The target is a DNA-binding transcriptional regulator of the ArsR family, from Actinomycetes.

Target sequence: MSVDAVLGALADPTRRELLDVLAELGQASATTLGARLPVTRQAVMKHLLVLEQAGLVSSWRAGRQVLYQVESGPLEGASRYLSGLASSWDRRLAMLKRVAEQ

Starting nanobody, numbered sequentially along the chain: QVQLVESGGGLVQAGGSLKVSCAASGRTFSTYDMAWFRQAPGKEREFVSGINRNGRTHYADSVKGRFTISRDNTKNTVSLQMDSLKPEDTAVYYCAAVSARRVWGSGPDDYDYWGQGTQVTVSS

This is the structural model for those sequences.
């Protein structure tokens, strides 16, 4: 998944809380997540779609029930991207400081 | 669109091992969730094992600990290593695929694309 999709999905505090609850439970249905979050089940379903499209959750159908779980890979990719960006800024700022001190 | 071709079936003695493979062709194999199903004569097609696009796996209780599913996105293959085989494992084994836009699951109706099957026979 693209870093843009991951960062966009994480920009919403409700989606971050949903991910935290889901990680705590290991896997859960939308009904179970709705019971743990201060939003409607319909809102949970919409958030899960965004998270699934970003690759941050996956789903599994077991009989009549759909269970969701977190996927850490795309999050780890986004973390590496952000760390690289911060390092790039530090290098550029250090260069500017050296030039300014000349 | 994906096309699936199974191979590696055959006759094996109880307690033996066999590896079946599924070659996938078409665009974007890495975005598909995959599964193996099997069908014994007179029975319904049943879920054996699945592996999603991120490598997460599921196993039917009857094969857990004996079968190992794996995928290789560079070769566009899904494999099922079957150890400690029993006569009740005798069936036609089918590879199945579903796109990321649908729910991955244990039911045959959860899958859009199917291979032709490969026969696995376990003699006592």
């Amino acid at each position: 998944m693209s870093v843009d999709a991951v960062l966009g999905a994480l920009a919403d505090p409700t989606r971050r809380e949903l991910l935290d609850v889901l990680a705590e439970l290991g896997q859960a249905s939308a009904t179970t997540l709705g019971a743990r979050l201060p939003v409607t089940r319909q809102a949970v379903m919409k958030h899960l779609l965004v998270l699934e499209q970003a690759g941050l959750v996956s789903s599994w159908r077991a009989g009549r029930q759909v269970l969701y779980q977190v996927e850490s890979g795309p999050l780890e990719g986004a973390s590496r991207y952000l760390s690289g960006l911060a390092s790039s800024w530090d290098r550029r700022l250090a260069m500017l400081k050296r030039v300014a001190e000349q | 669109q994906v096309q699936l071709v199974e191979s590696g079936g055959g006759l094996v003695q109880a307690g033996g091992s066999l590896k079946v493979s599924c070659a996938a062709s078409g665009r974007t194999f890495s975005t598909y969730d995959m599964a193996w199903f099997r069908q014994a004569p007179g029975k319904e097609r049943e879920f054996v094992s699945g592996i999603n696009r991120n490598g997460r796996t599921h196993y039917a209780d009857s094969v857990k600990g004996r079968f190992t599913i794996s995928r290789d996105n560079t070769k566009n293959t899904v494999s099922l290593q079957m150890d400690s085989l029993k006569p009740e494992d005798t069936a036609v084994y089918y590879c199945a695929a579903v796109s990321a836009r649908r729910v991955w699951g244990s039911g045959p109706d959860d899958y859009d694309y199917w291979g032709q099957g490969t026969q696995v026979t376990v003699s006592s």

All structures and binding outcomes described here are computed rather than measured.

## Round 1: position 53

The predicted effect of phenylalanine in place of the binder's Arg53, judged against the starting design, is neutral. This CDR2 arginine only grazes target Glu52. The ring instead lies against target Gly55, and binder Asn54 gains a hydrogen bond to target Glu71, to no net benefit. The starting design remains the current lead.

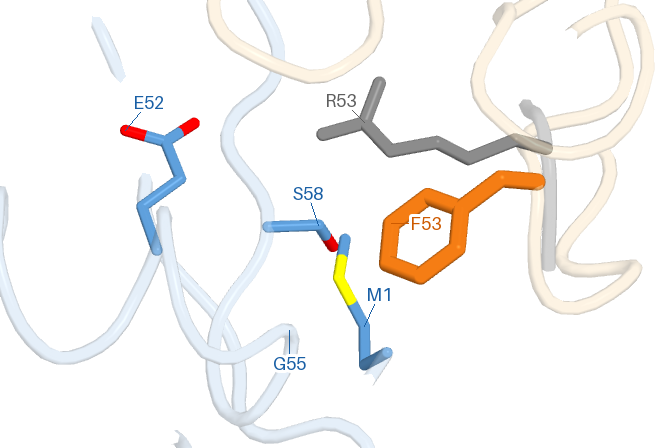
Phenylalanine (orange) in place of Arg53 (gray), with target Met1, Glu52, Gly55 and Ser58 (blue). Only one of the repeated predictions is pictured each time, with dashes for its possible hydrogen bonds; some don't hold up in repeat predictions, and the text doesn't count them.

## Round 2: position 52

With aspartate in place of Asn52 in CDR2, predicted binding comes out weaker than for the current lead. The asparagine hydrogen-bonds to target Glu71, whereas the variant cannot be placed reliably. Aspartate lacks the amide donor and would probably repel the glutamate.

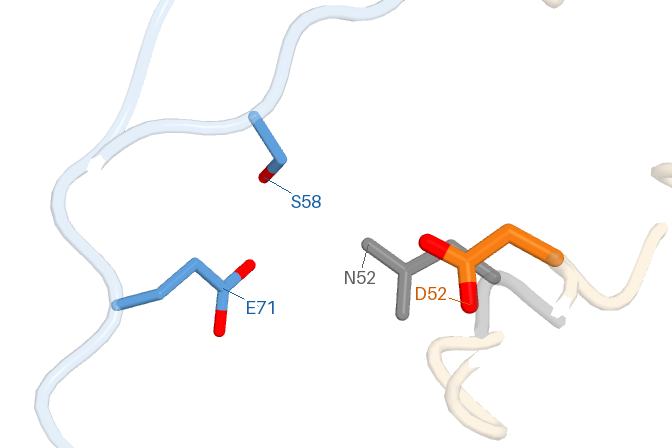
Aspartate in place of Asn52, near target Ser58 and Glu71.

## Round 3: positions 56 and 110

Lysine in place of Arg56 (CDR2), with glutamate in place of Asp110 (CDR3), is predicted to reduce binding. On the target, Arg56 contacts Gln69, hydrogen-bonds to the Val70 backbone and forms a salt bridge with Glu71, while Asp110 pairs with Arg61. The variant's pose is uncertain. Both charges are preserved, so side-chain geometry may matter at one or both sites.

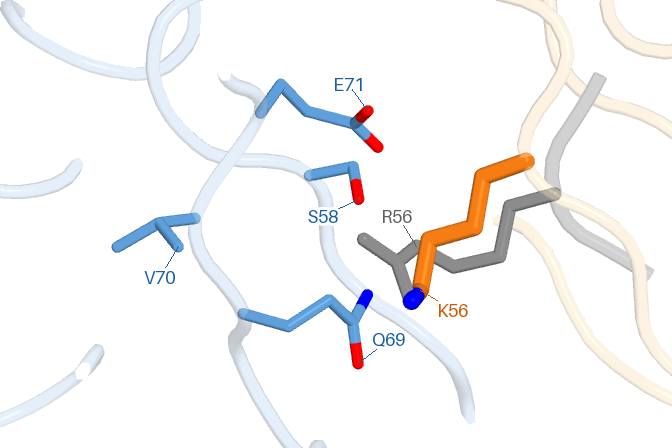
Lysine in place of Arg56, beside target Gln69, Val70 and Glu71.

## Round 4: positions 58 and 105

The model here has isoleucine in place of His58 (CDR2) and leucine in place of Gly105 (CDR3), and the pair appears to impair binding. His58 rests against target Trp60, while Gly105 skims target Trp60 and Arg61. No dependable pose emerges. Either losing a flat ring or crowding the loop could be responsible.

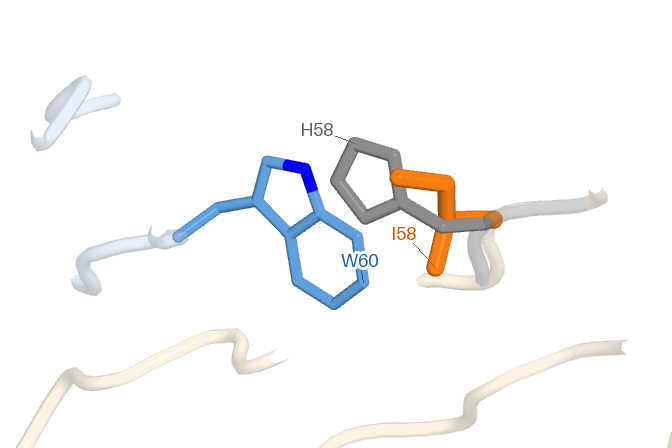
Isoleucine in place of His58, overlaid on the earlier pose beside target Trp60.

## Round 5: position 105

The computed effect of arginine in place of Gly105 is a reduction in binding, with no well-defined pose. Although the glycine makes little contact, the loop may need its small size or backbone freedom. Arginine would also bring positive charge near target Arg61.

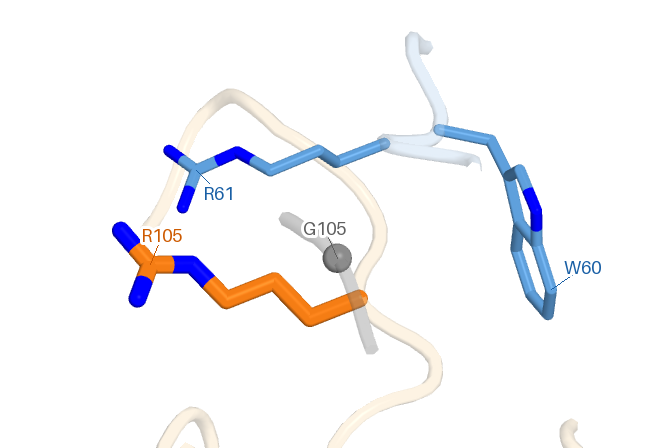
Arginine in place of Gly105, near target Trp60 and Arg61.

## Round 6: position 100

With serine in place of Ala100 in CDR3, predicted binding is about equal to that of the current lead. Neither residue keeps a consistent contact with the target, and the replacement is not retained.

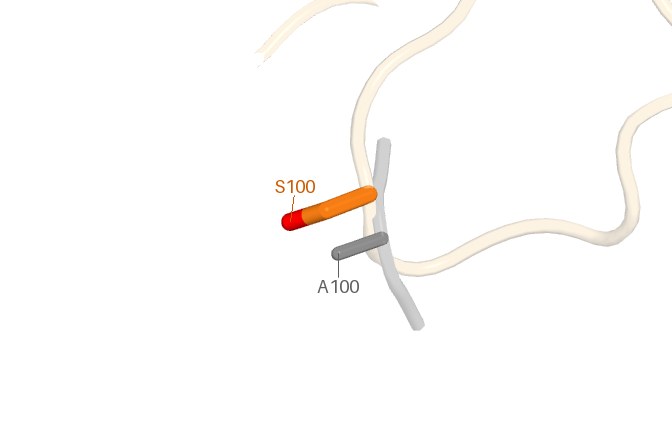
Serine in place of Ala100, with no target residue close enough to show.

## Round 7: position 104

Methionine in place of Trp104 in CDR3 is predicted to boost binding greatly. Both residues lie against target Trp60 and share a backbone-to-backbone hydrogen bond with target Arg61. Binder Val103 now also reaches target Ser59 and Trp60, while binder Ser106 draws away from Trp60. The slimmer, flexible side chain may let the loop settle more closely along this strand. The variant becomes the current lead.

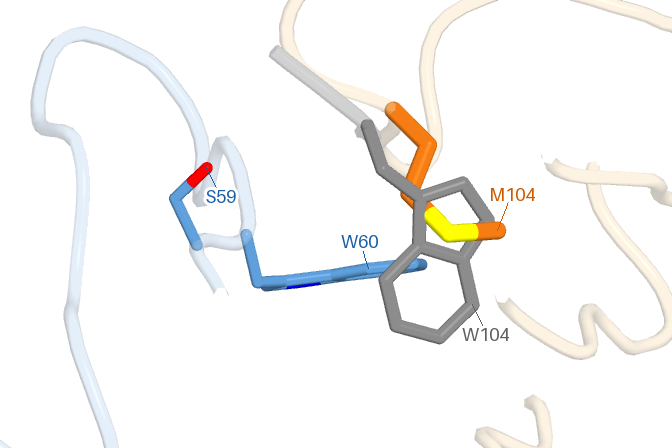
Methionine in place of Trp104, beside target Ser59 and Trp60.

## Round 8: positions 105 and 110

Arginine in place of Gly105 and leucine in place of Asp110 are modeled together, and appear to impair binding severely. The pose is unresolved. Leucine cannot keep the salt bridge to target Arg61, but Arg105 is already unfavorable alone, so the cost of losing that bridge is unclear.

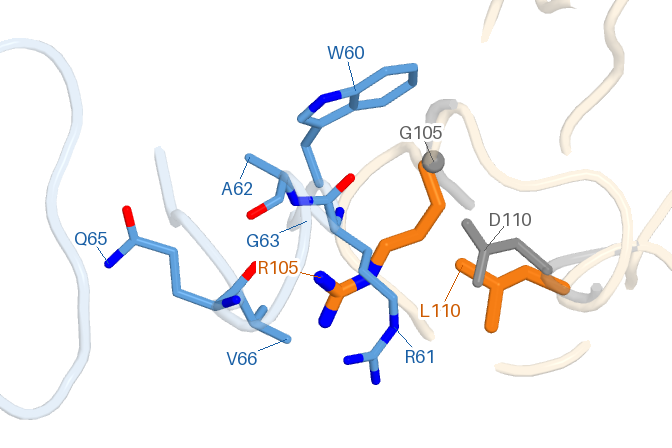
Arginine in place of Gly105 and leucine in place of Asp110, overlaid on the earlier pose near target Trp60 and Arg61.

## Round 9: position 101

The predicted effect of tyrosine in place of Arg101 in CDR3 is neutral. Neither side chain engages the target steadily, which probably explains the indifference. The current lead is unchanged.

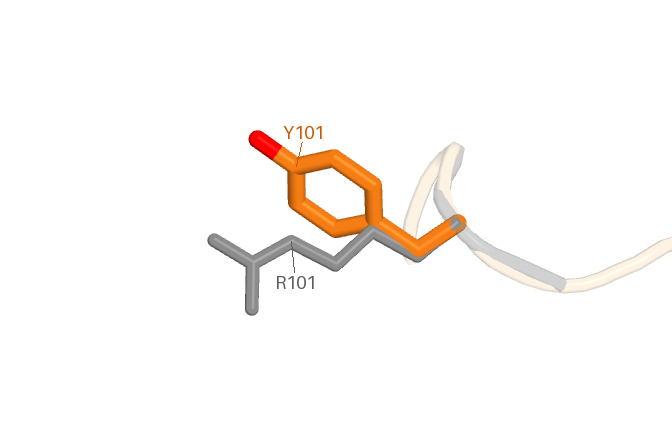
Tyrosine in place of Arg101, with no target residue within range.

## Round 10: position 103

With tyrosine in place of Val103 in CDR3, computed binding comes out weaker. Valine nestles among target Ser59, Trp60, Arg61 and Val66. Tyrosine keeps Ser59 and Val66 and hydrogen-bonds to target Tyr68, but loses Trp60 and Arg61. A compact fit seems to be worth more here than the added polar contact.

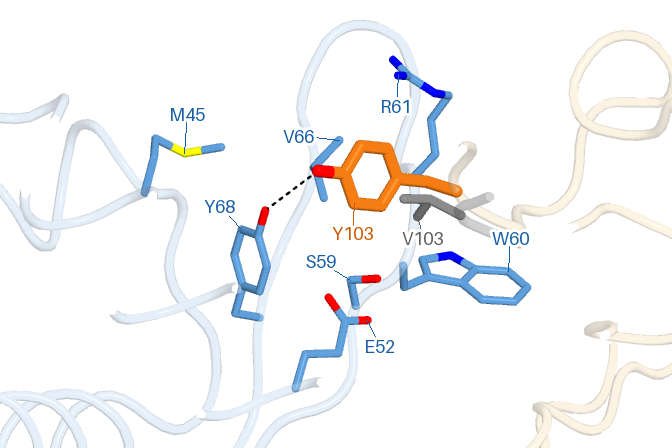
Tyrosine in place of Val103, among target Ser59, Trp60, Arg61, Val66 and Tyr68.

## Round 11: positions 103, 104 and 106

Isoleucine in place of Val103, arginine in place of Met104 and leucine in place of Ser106 together reduce predicted binding sharply. Val103 and Met104 hold CDR3 against target Trp60 and Arg61, which Ser106 only brushes. The variant has no reliable placement. Extra bulk or charge may disturb the loop, though no single replacement can be blamed.

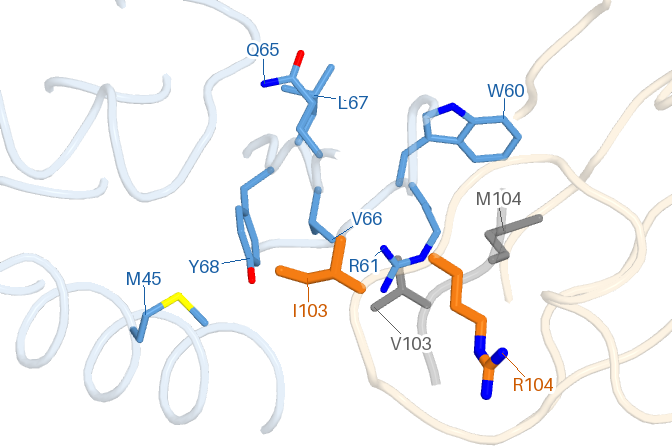
Isoleucine in place of Val103 and arginine in place of Met104, overlaid on the earlier pose near target Trp60, Arg61 and Val66.

## Round 12: position 54

Phenylalanine in place of Asn54 in CDR2 appears, in the model, to leave binding unaffected. The asparagine hardly meets target Met1 and Gly55, whereas the ring covers both, along with target Ser58 and Glu71. Binder Asn52 also gains hydrogen bonds to those last two residues. The contacts do not explain the lack of benefit, and the current lead stands.

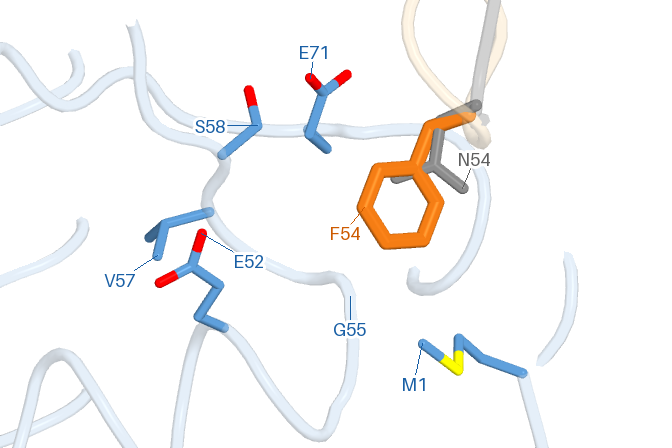
Phenylalanine in place of Asn54, among target Met1, Gly55, Ser58 and Glu71.

## Round 13: positions 105 and 106

The predicted effect of proline in place of Gly105 and histidine in place of Ser106 is a large reduction in binding. Both original residues sit lightly against target Trp60 and Arg61, and the variant's position is uncertain. Proline's rigidity or histidine's size could distort this part of CDR3.

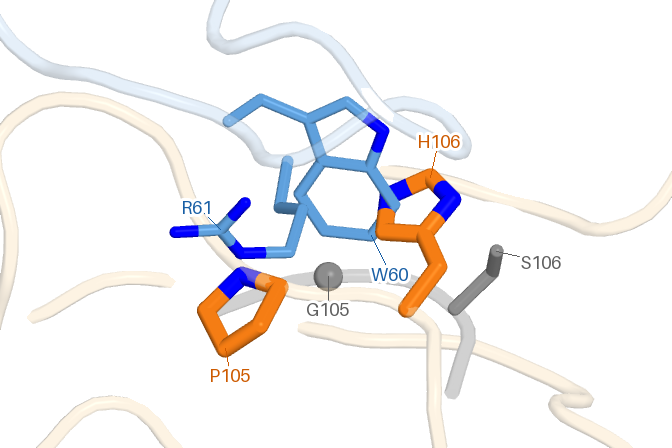
Proline in place of Gly105 and histidine in place of Ser106, overlaid on the earlier pose by target Trp60 and Arg61.

## Round 14: positions 103, 105 and 106

With serine in place of Val103, methionine in place of Gly105 and tyrosine in place of Ser106, predicted binding comes out far weaker. Again no trustworthy pose is found. Serine gives up the valine's nonpolar surface against the target strands, while the other replacements enlarge small residues. Any of these could contribute.

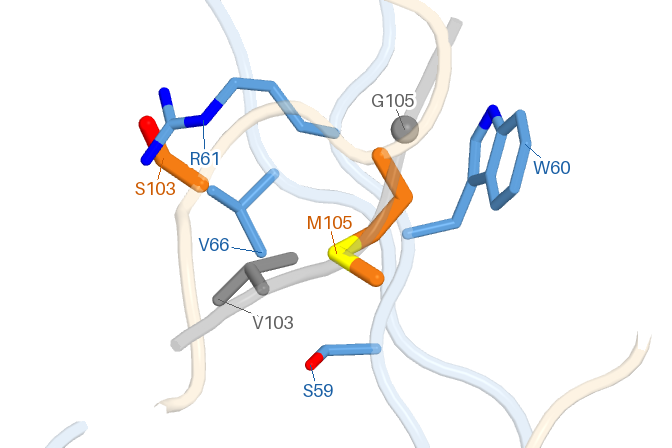
Serine in place of Val103 and methionine in place of Gly105, overlaid on the earlier pose near target Ser59, Trp60, Arg61 and Val66.

## Round 15: positions 53, 54 and 58

Phenylalanine in place of both Arg53 and Asn54, with tryptophan in place of His58, is predicted to boost binding. On the target, Phe53 lies against the helical Glu52 and Gln53, and Phe54 covers Met1, Gly55, Ser58 and Glu71, where their predecessors made only glancing contact. Trp58 keeps the histidine's contact with target Trp60 and adds target Ser58. Binder Arg56 lets go of target Gln69 and Val70.

Each phenylalanine is neutral alone in earlier backgrounds, and the tryptophan is never tested separately, so the gain may come from it or from the broader aromatic surface as a whole. All three enter the current lead.

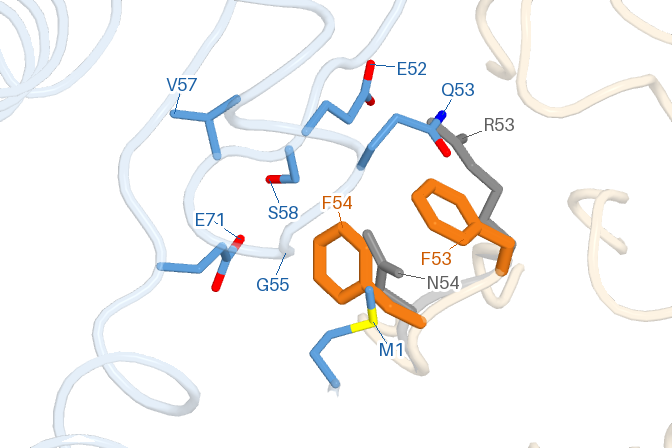
Phenylalanine in place of Arg53 and Asn54, near target Met1, Glu52, Gln53, Gly55, Ser58 and Glu71, with the earlier binder overlaid on the variant's pose.

## Round 16: position 106

Asparagine in place of Ser106 appears to impair modeled binding. Serine's light touch on target Trp60 and Arg61 shrinks to Trp60 alone. So small a contact change explains little, although the loop may have no room for a larger residue.

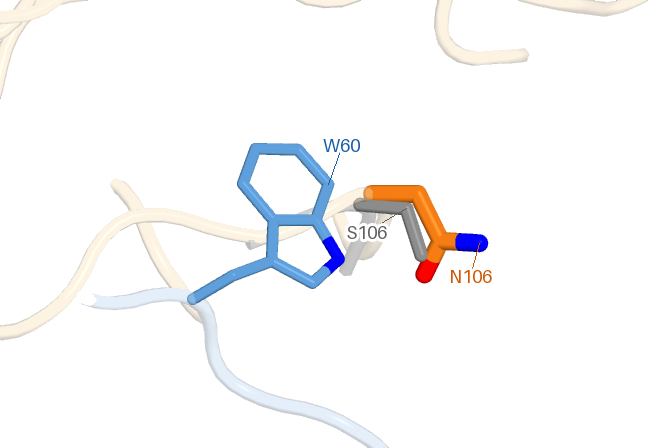
Asparagine in place of Ser106, near target Trp60.

## Round 17: positions 33 and 100

The predicted effect of asparagine in place of Asp33 (CDR1) and serine in place of Ala100 is an improvement. Position 33 has no lasting target contact before or after, while Ser100 gains a hydrogen bond from its backbone to target Gln53. Serine alone is neutral in the starting design, so the benefit may depend on removing the charge at position 33 or on the intervening replacements. Both are carried into the current lead.

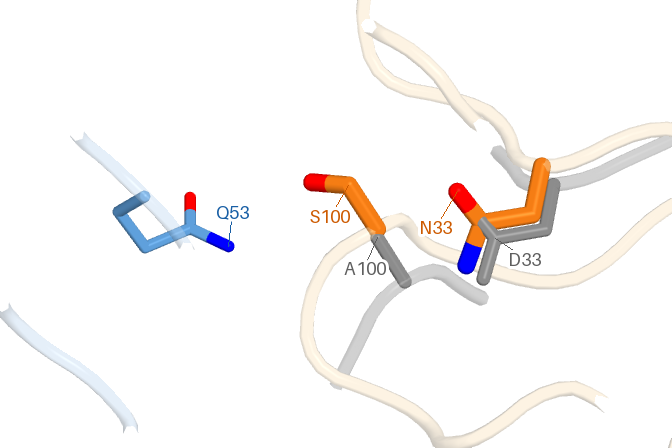
Asparagine in place of Asp33 and serine in place of Ala100, with target Gln53.

## Round 18: positions 54, 56 and 101

With tyrosine in place of Phe54, asparagine in place of Arg56 and proline in place of Arg101, predicted binding comes out weaker. On the target, Tyr54 gains a hydrogen bond to the Ala54 backbone but loses Ser58 and Glu71. Asn56 hydrogen-bonds to Glu71 without the salt bridge, and Pro101 grazes Leu49 but no longer Gln53. A looser hold around target Glu71 is a plausible cause, though the replacements are not separated.

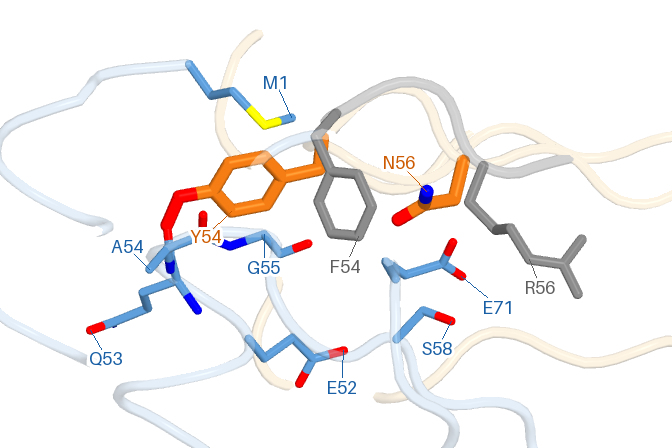
Tyrosine in place of Phe54 and asparagine in place of Arg56, near target Met1, Ala54, Gly55, Ser58 and Glu71.

## What the predictions favor

The best design is that of round 17, which carries Asn33, Phe53, Phe54, Trp58, Ser100 and Met104. It is predicted to bind far better than the starting nanobody, with a confidently modeled interface.

Final sequence: QVQLVESGGGLVQAGGSLKVSCAASGRTFSTYNMAWFRQAPGKEREFVSGINFFGRTWYADSVKGRFTISRDNTKNTVSLQMDSLKPEDTAVYYCAAVSSRRVMGSGPDDYDYWGQGTQVTVSS

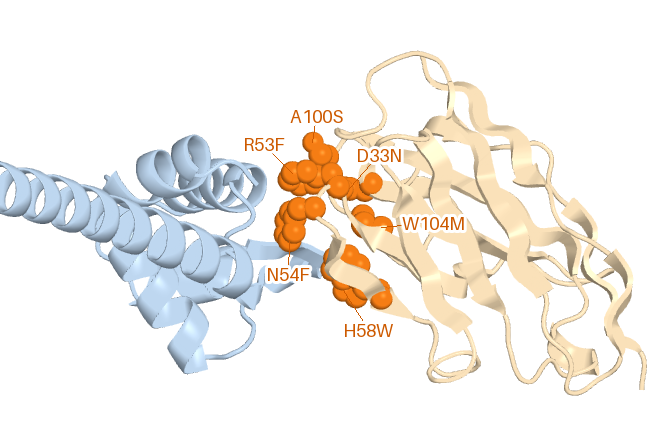
The final complex, with the target in pale blue, the binder in pale orange and the replaced side chains as orange spheres.

The interface centers on the target strand running from Ser58 to Arg61. The predictions favor surrounding target Trp60 with the binder's framework Phe47, an aromatic residue at 58, a compact valine at 103 and methionine at 104, whose backbone bonds to target Arg61. Phenylalanines at binder positions 53 and 54, in company with Trp58, extend the contact over the neighboring helix and loops, and the Ser100 backbone reaches target Gln53. Salt bridges flank this surface, from binder Arg56 to target Glu71 and from binder Asp110 to target Arg61, and every variant altering either fares worse, though always alongside other replacements.

On the binder, the predictions disfavor a negative charge at 52, tyrosine at 103, and anything tried in place of the small Gly105 and Ser106, even though those two make little contact themselves.